# Mutating a minibinder against a chagasin-domain protein

The target is a proteinase inhibitor I42 chagasin domain-containing protein from Lachnospiraceae. Its binding site consists mainly of β-strands, one offering a backbone edge for pairing, with aromatic and aliphatic side chains and a loop alongside.

Target sequence: MMNEMETGKSAGGDGMSWVVHEDMKIEMTKGDTPSFAFQAFLPDGSEYEFEEGDSVVFAAKRNKVDPEPAVRIEADVKEKMIRFSEEDTKHLELGKYIWELSLNKSSGYRCTFIANKVLKLTVEVA

Starting 64-residue minibinder: MKKEIESNILYYVEDEEGNGFDNLYAIYKDKKGLITFYKVVSDKSLTEDQIEKVKKAIKKYLNQ

In silico complex, binder last:
Amino acid sequence: MMNEMETGKSAGGDGMSWVVHEDMKIEMTKGDTPSFAFQAFLPDGSEYEFEEGDSVVFAAKRNKVDPEPAVRIEADVKEKMIRFSEEDTKHLELGKYIWELSLNKSSGYRCTFIANKVLKLTVEVA
Amino acid sequence: MKKEIESNILYYVEDEEGNGFDNLYAIYKDKKGLITFYKVVSDKSLTEDQIEKVKKAIKKYLNQ
């Protein structure tokens, strides 16, 4: 695998541009509508079946100590997709955010899938 | 944390001492650029056998 996974320019809409690096840094133009898929497994190798009441959340903060995330997206757990809308980022300041992806079960169990990664918002050209 | 590359899948394996989680997650980018994230759901540390089973399952899933 190349040192970069940044060249796959695909999003929830054709022709939109975003990049995910091998260190899981996401670079995107603010206001764009990229999409990511996800899948979970159990330790025995079987696919995890999401249950009613499960929520999968993508969240990002400017600073870890901020009381509220700047971005909070509830995933479509049926299709296993995280979809950004324009409103998720269009009013945010440019620059670096720290993102995580987590599973929250109605039982109160929380599992952070991916944590402490960079989301970089860049300027719109048009 | 260890990064491993196999069959265009990048694996992250976190080896925590004691009773911490050994986390396994991965990313794959297909030819159209869609990124898929993979993670094991467990409240206990994974054994080496479980890690290998999940790596095989991810590869099988991607070949569908």

The binder's third strand and the loop after it form backbone hydrogen bonds with target Ala37, Gln39 and Phe41. Its first two strands lie against target Met24, while its second helix covers target Phe41 and Pro43.

Each step applies one or more mutations to the current lead, the best binder so far. All structures and binding effects here are computed estimates that only experiments could confirm.

## Step 1: p.Phe37Leu

With p.Phe37Leu, the binder is predicted to bind more weakly. Its Phe37, on the third strand, reaches target Met24, Phe36, Trp99 and Ile114. Leucine may fit this hydrophobic patch less well, although the variant has no reliable pose to show how. The starting design remains the current lead.

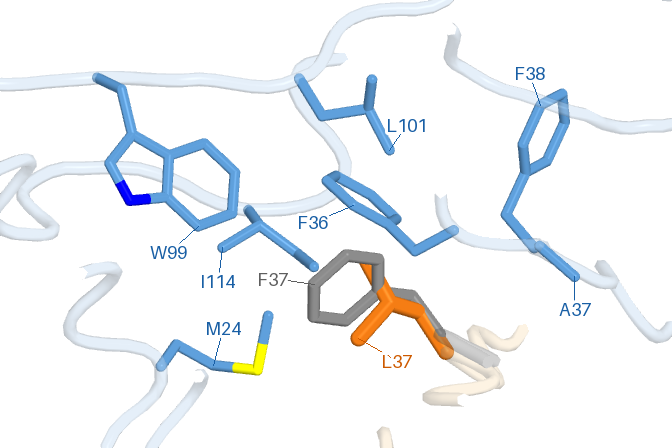
p.Phe37Leu near target Met24, Phe36 and Trp99, with the old side chain gray, the new one orange and target residues blue. Here and below, any dashes link polar atoms that lie close in one sampled model; the discussion ignores those that don't recur across predictions.

## Step 2: p.Leu10Ala and p.Val41Lys

Combining p.Leu10Ala and p.Val41Lys gives a variant predicted to bind far more weakly, and both are discarded. Binder Leu10 touches target Glu22, while binder Val41 nestles against target Tyr48, Leu103 and Phe113. A charge among those nonpolar groups is plausibly costly, but the new pose is uncertain and neither mutation is tested alone.

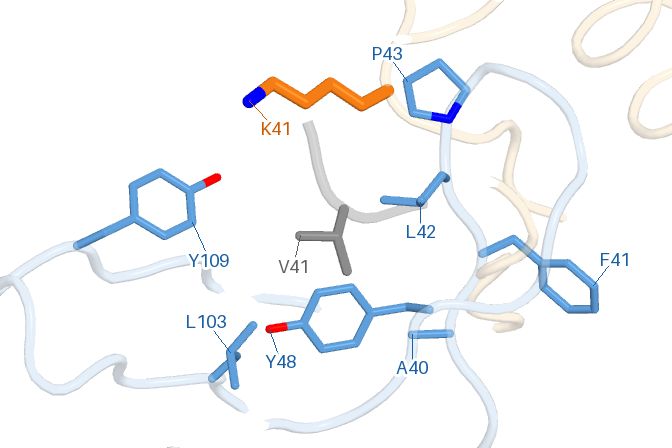
p.Val41Lys, overlaid on the earlier pose, beside target Tyr48, Leu103 and Tyr109.

## Step 3: p.Gln50Thr

The mutation p.Gln50Thr leaves predicted binding about the same. Threonine on the second helix touches target Pro43 as glutamine does, suggesting that a shorter side chain suffices. The current lead keeps glutamine.

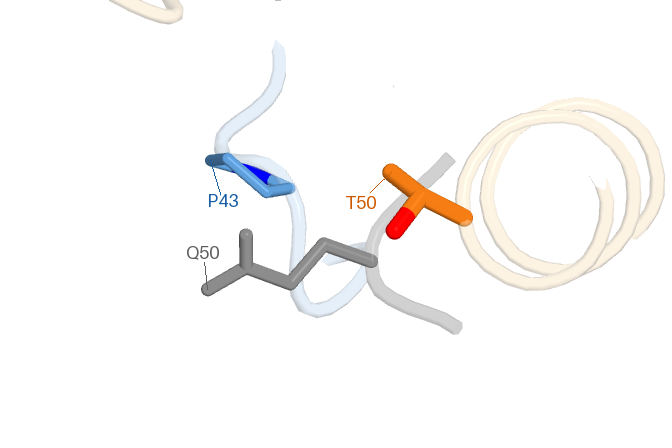
p.Gln50Thr next to target Pro43.

## Step 4: p.Tyr38His and p.Val54Leu

A binder carrying p.Tyr38His and p.Val54Leu is predicted to bind much more weakly and is set aside. Binder Tyr38 and Val54 approach target Phe41 from the third strand and second helix, respectively. A smaller, more polar ring and a longer aliphatic chain could each upset this packing, though no dependable complex emerges.

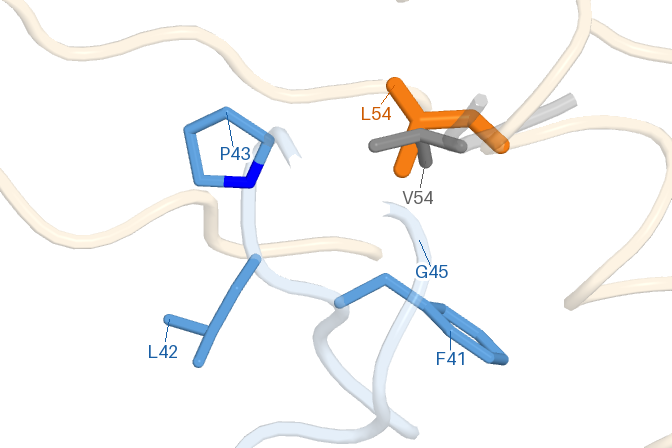
p.Val54Leu beside target Phe41 and Pro43.

## Step 5: p.Ile58Val

Predicted binding weakens with p.Ile58Val, so isoleucine stays. Binder Ile58, on the second helix, also rests on target Phe41. Valine is one carbon smaller and may leave a gap, but the variant cannot be placed with confidence.

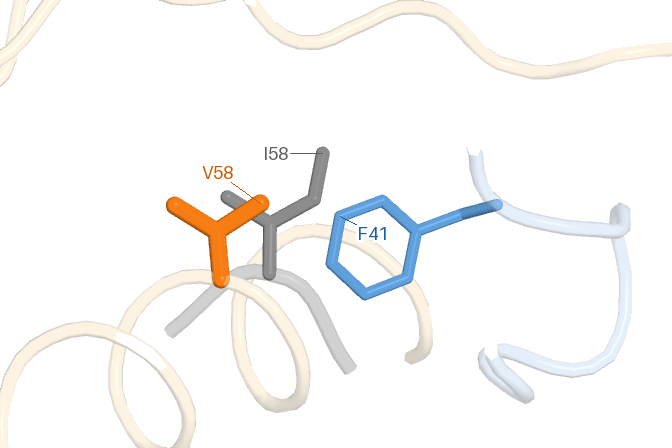
p.Ile58Val next to target Phe41.

## Step 6: p.Thr36Trp

The p.Thr36Trp variant is predicted to bind more weakly and is dropped. Binder Thr36 sits on the pairing strand against target Ala37 and Phe38. The new contacts are uncertain, though a bulky indole may be hard to accommodate so near the paired backbones.

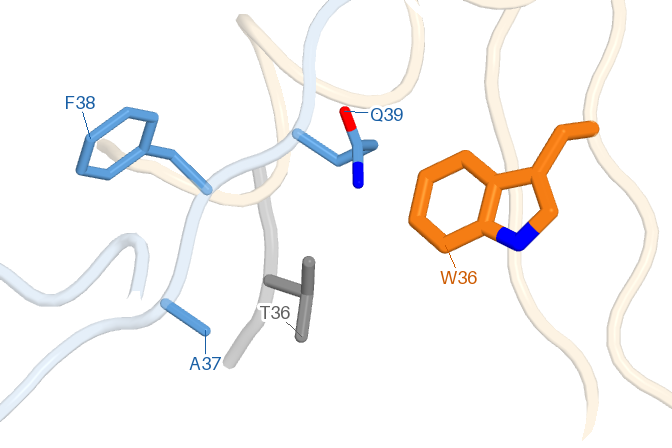
p.Thr36Trp, overlaid on the earlier pose, with target Ala37, Phe38 and Gln39.

## Step 7: p.Tyr12Trp and p.Tyr25Val

Together, p.Tyr12Trp and p.Tyr25Val sharply weaken predicted binding, and neither is kept. Both binder tyrosines contact target Met24. The first also hydrogen-bonds to the backbone of target Glu22, and the second touches target Ile114. Enlarging one and shrinking the other may spoil this surface, but no clear pose is available and their effects cannot be separated.

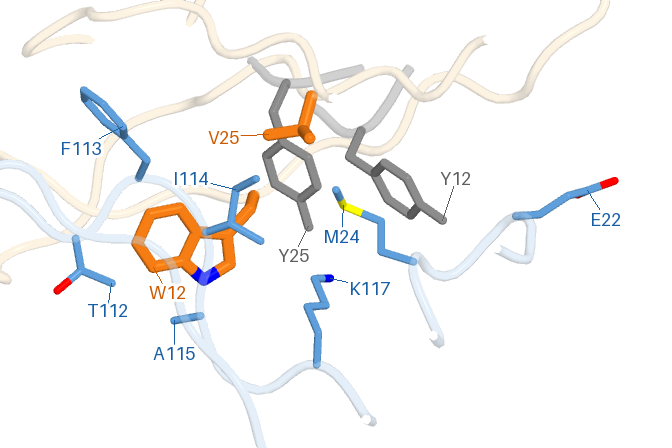
p.Tyr12Trp and p.Tyr25Val near target Glu22, Met24 and Ile114.

## Step 8: p.Lys29Ile

After p.Lys29Ile, the binder is predicted to bind far more weakly. Its Lys29, on the second strand, touches only target Gly8, and the variant lacks a trustworthy pose. The contacts do not explain so large a loss. Lysine is retained.

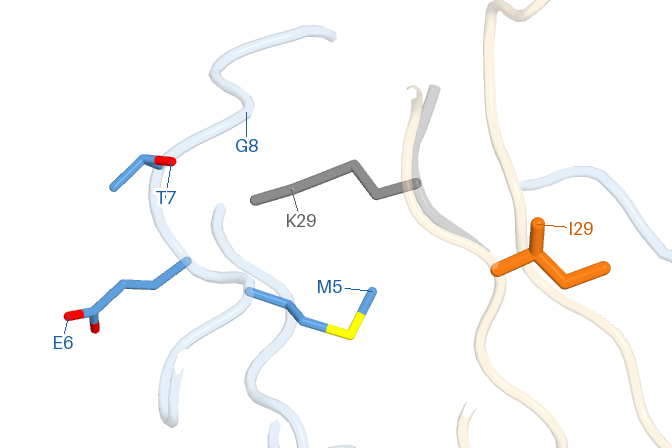
p.Lys29Ile, overlaid on the earlier pose, near target Met5 through Gly8.

## Step 9: p.Lys39Asn

The p.Lys39Asn binder is predicted to bind much more weakly, leaving the current lead unchanged. Binder Lys39 pairs through its backbone with target Gln39 and Phe41 and leans on target Phe113. Short, polar asparagine probably cannot replace the packing of lysine's long hydrocarbon stem, although its placement is unresolved.

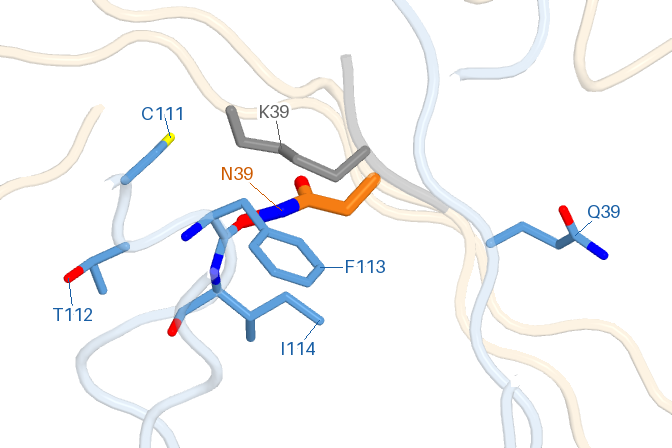
p.Lys39Asn beside target Gln39 and Phe113.

## Step 10: p.Lys39Phe

With p.Lys39Phe, the binder is predicted to bind far more tightly and becomes the current lead. Phenylalanine preserves the backbone pairing and the contact with target Phe113, and also reaches target Phe38, Ala40 and Leu101. The order of asparagine, lysine and phenylalanine suggests that this pocket rewards increasing nonpolar surface.

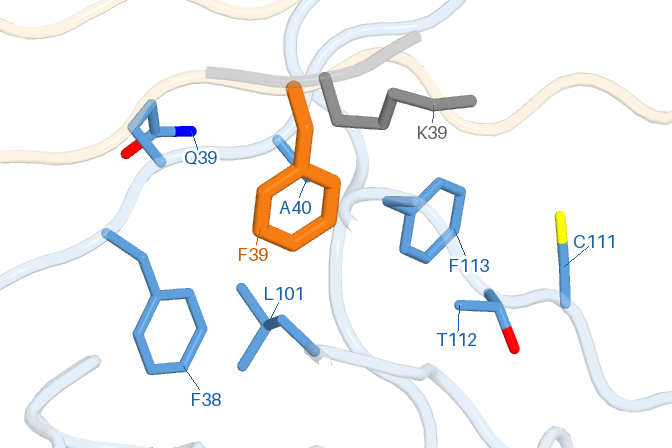
p.Lys39Phe among target Phe38, Ala40, Leu101 and Phe113.

## Step 11: p.Val40Trp and p.Asp43Tyr

Predicted binding falls steeply with p.Val40Trp and p.Asp43Tyr, so both are discarded. Binder Val40 fits against target Leu42 and Pro43, whereas tryptophan only grazes target Phe41 and Phe113. Binder position 43 touches target Tyr109 either way, and binder Tyr61 loses its hydrogen bond to target Gln39. The lost valine packing is a plausible cause, though it is not isolated.

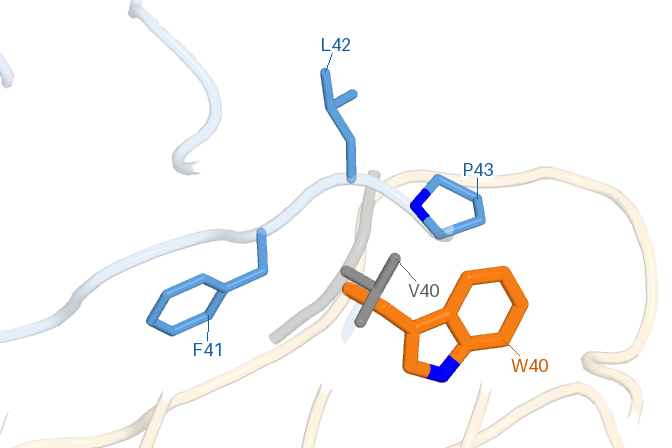
p.Val40Trp near target Phe41, Leu42 and Pro43.

## Step 12: p.Gln50Phe

The p.Gln50Phe variant is predicted to bind more weakly and is not kept. Like glutamine and threonine, phenylalanine contacts just target Pro43. Its extra hydrophobic surface finds no new partner, but the contacts offer no clear reason for the decline.

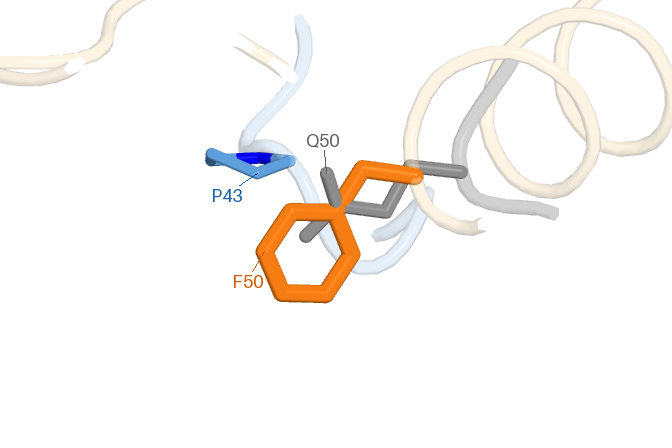
p.Gln50Phe next to target Pro43.

## Step 13: p.Leu10Val

With p.Leu10Val, the binder is predicted to bind about as tightly as before. In the current lead, binder Leu10 has no persistent target contact, while valine touches target Glu22. This first-strand contact appears to add little, and leucine stays.

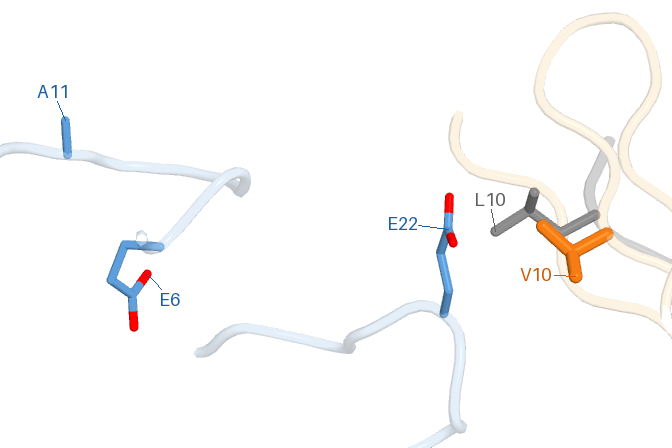
p.Leu10Val near target Glu6, Ala11 and Glu22.

## Step 14: p.Val54Gln and p.Ala57Ile

The pair p.Val54Gln and p.Ala57Ile weakens predicted binding and is dropped. Glutamine trades valine's packing on target Phe41 and Pro43 for hydrogen bonds to the backbone of target Leu42 and Pro43. Isoleucine keeps alanine's contacts with target Phe41 and Gly45. Polar groups must shed water to form such bonds, so the trade may not pay, although isoleucine's bulk could also contribute.

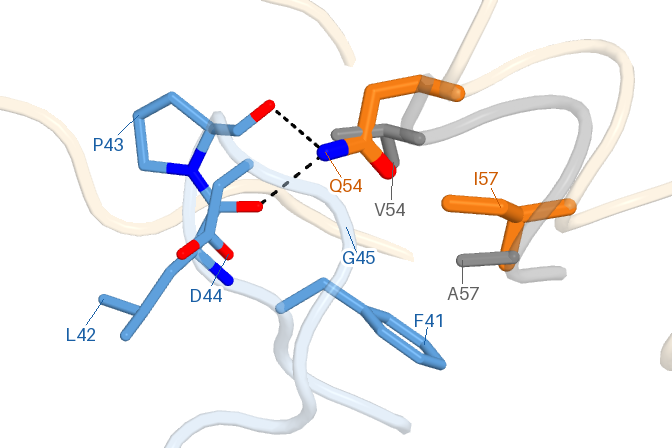
p.Val54Gln and p.Ala57Ile along target Phe41 through Gly45.

## Step 15: p.Ile27Asn

A binder with p.Ile27Asn is predicted to bind far more weakly, so isoleucine remains. Binder Ile27 extends from the second strand to target Met24. No convincing pose results, but a polar amide is probably a poor partner for methionine.

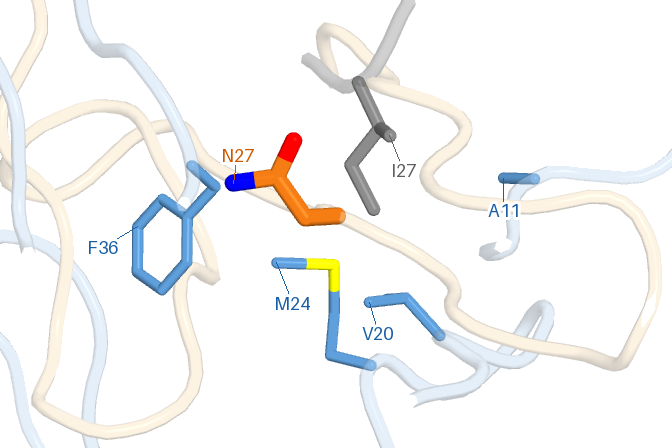
p.Ile27Asn, overlaid on the earlier pose, near target Val20, Met24 and Phe36.

## Step 16: p.Phe37Ile

Predicted binding is essentially unchanged by p.Phe37Ile, and the current lead keeps phenylalanine. Isoleucine retains the backbone pairing and the contact with target Phe36 but loses target Val20 and Met24. New contacts elsewhere, including binder Ile35 with target Phe36, may compensate. A ring thus seems dispensable here. Leucine's poorer result could reflect its different branching or its testing before p.Lys39Phe.

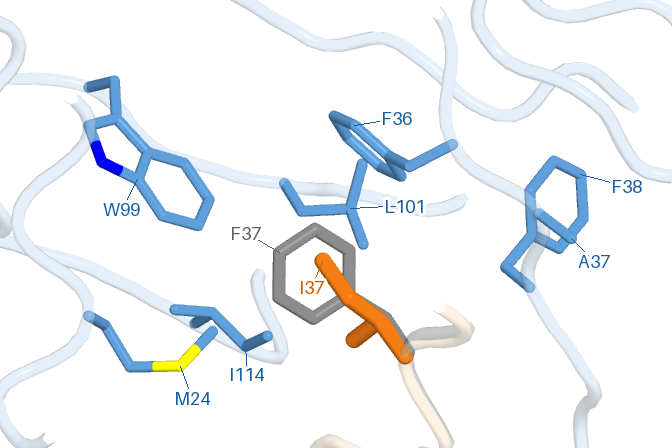
p.Phe37Ile near target Met24, Phe36 and Trp99.

## Step 17: p.Glu16Pro

The p.Glu16Pro variant is predicted to bind more tightly and takes over as the current lead. Binder Glu16, in a loop, has no lasting target contact, whereas proline lies against target Thr112 and Phe113. Neighboring binder Glu17 gains a hydrogen bond to target Thr112. Proline's restricted backbone may steady the loop, apparently outweighing losses that include a salt bridge between binder Lys3 and target Glu22.

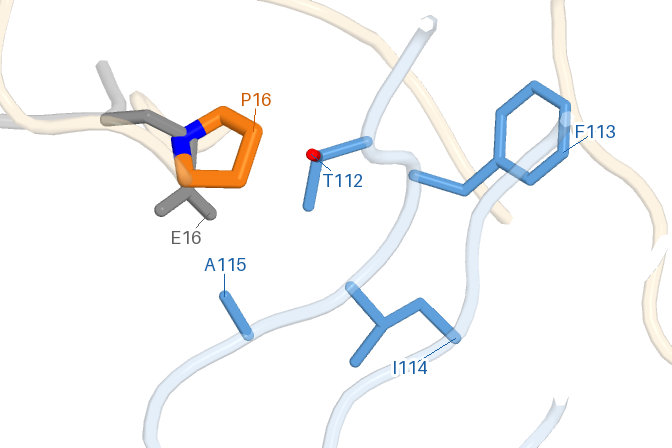
p.Glu16Pro beside target Thr112 and Phe113.

## Step 18: p.Pro16Phe and p.Ala57Leu

With p.Pro16Phe and p.Ala57Leu, the binder is predicted to bind more weakly, and neither is carried forward. Phenylalanine shifts the loop's contacts to target Phe113, Ile114 and Ala115, and binder Glu17 loses its hold on target Thr112. Leucine still touches target Phe41 but exchanges target Gly45 for Ser46. Either a looser loop or a crowded helix could be responsible.

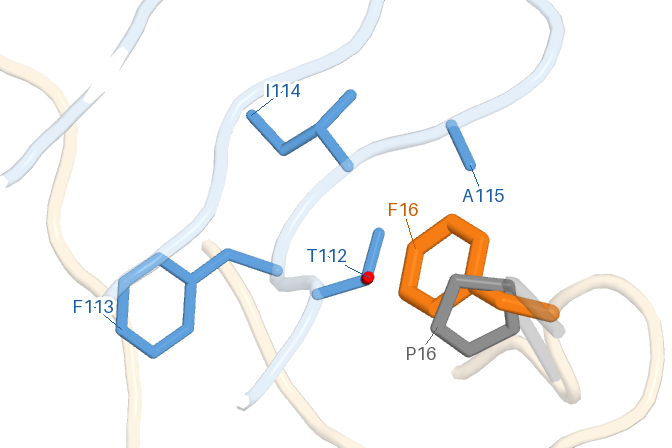
p.Pro16Phe along target Thr112 through Ala115.

## Step 19: p.Phe21Lys and p.Tyr38Phe

Adding p.Phe21Lys and p.Tyr38Phe gives a binder predicted to bind more tightly, and both are kept. Binder loop position 21 has no stable target contact before or after, and binder position 38 still touches target Gln39 and Phe41 without its hydroxyl. Elsewhere, binder Pro16 reaches target Ile114, and binder Glu17 adds a hydrogen bond to the backbone of target Thr112. The local contacts do not explain the gain, and neither mutation can be credited alone.

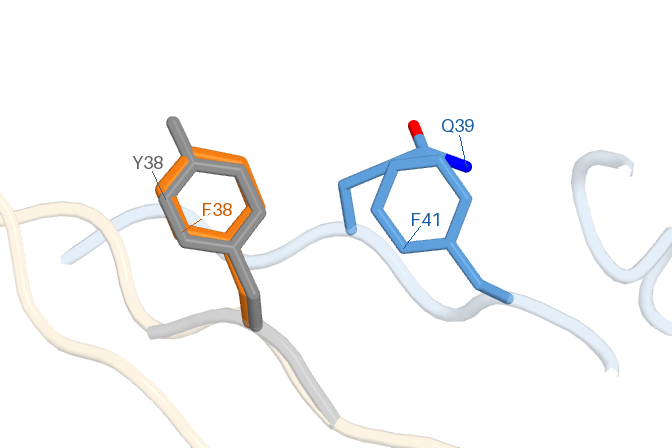
p.Tyr38Phe beside target Gln39 and Phe41.

## The resulting design

The best design in the series carries p.Glu16Pro, p.Phe21Lys, p.Tyr38Phe and p.Lys39Phe. It has a confidently modelled interface and is predicted to bind far more tightly than the start.

Final sequence: MKKEIESNILYYVEDPEGNGKDNLYAIYKDKKGLITFFFVVSDKSLTEDQIEKVKKAIKKYLNQ

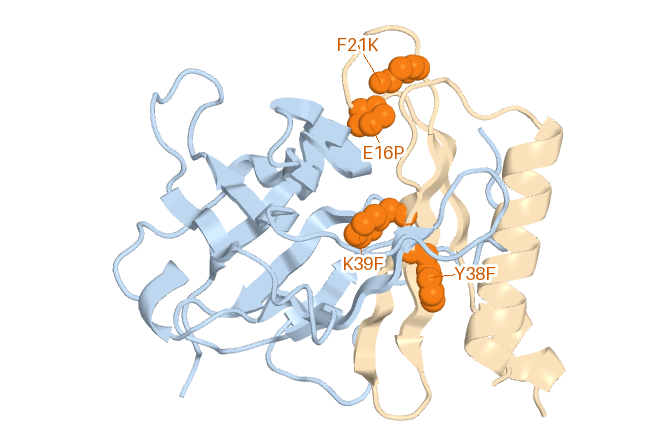
The final complex, with the target pale blue, the binder pale orange and side chains that differ from the start as orange spheres.

## What this target wants

The predictions favor a binder strand paired with target Ala37, Gln39 and Phe41 and lined with fitted hydrophobic side chains. The clearest preference is phenylalanine at binder position 39, facing target Phe38, Leu101 and Phe113. Binder position 37 accepts phenylalanine or isoleucine, position 27 favors isoleucine over asparagine, and proline at position 16 brings a loop against target Thr112.

Around target Phe41 and Pro43, the predictions favor keeping binder Ile58. Paired mutations give more tentative support to binder Val40, Val41, Val54 and Ala57, with phenylalanine or tyrosine at position 38, and to binder Tyr12 and Tyr25 over target Met24. They argue against short polar side chains at binder positions 27 and 39, large rings at 36 and 50, isoleucine at 29 and, less certainly, bulk at 40 or charge at 41.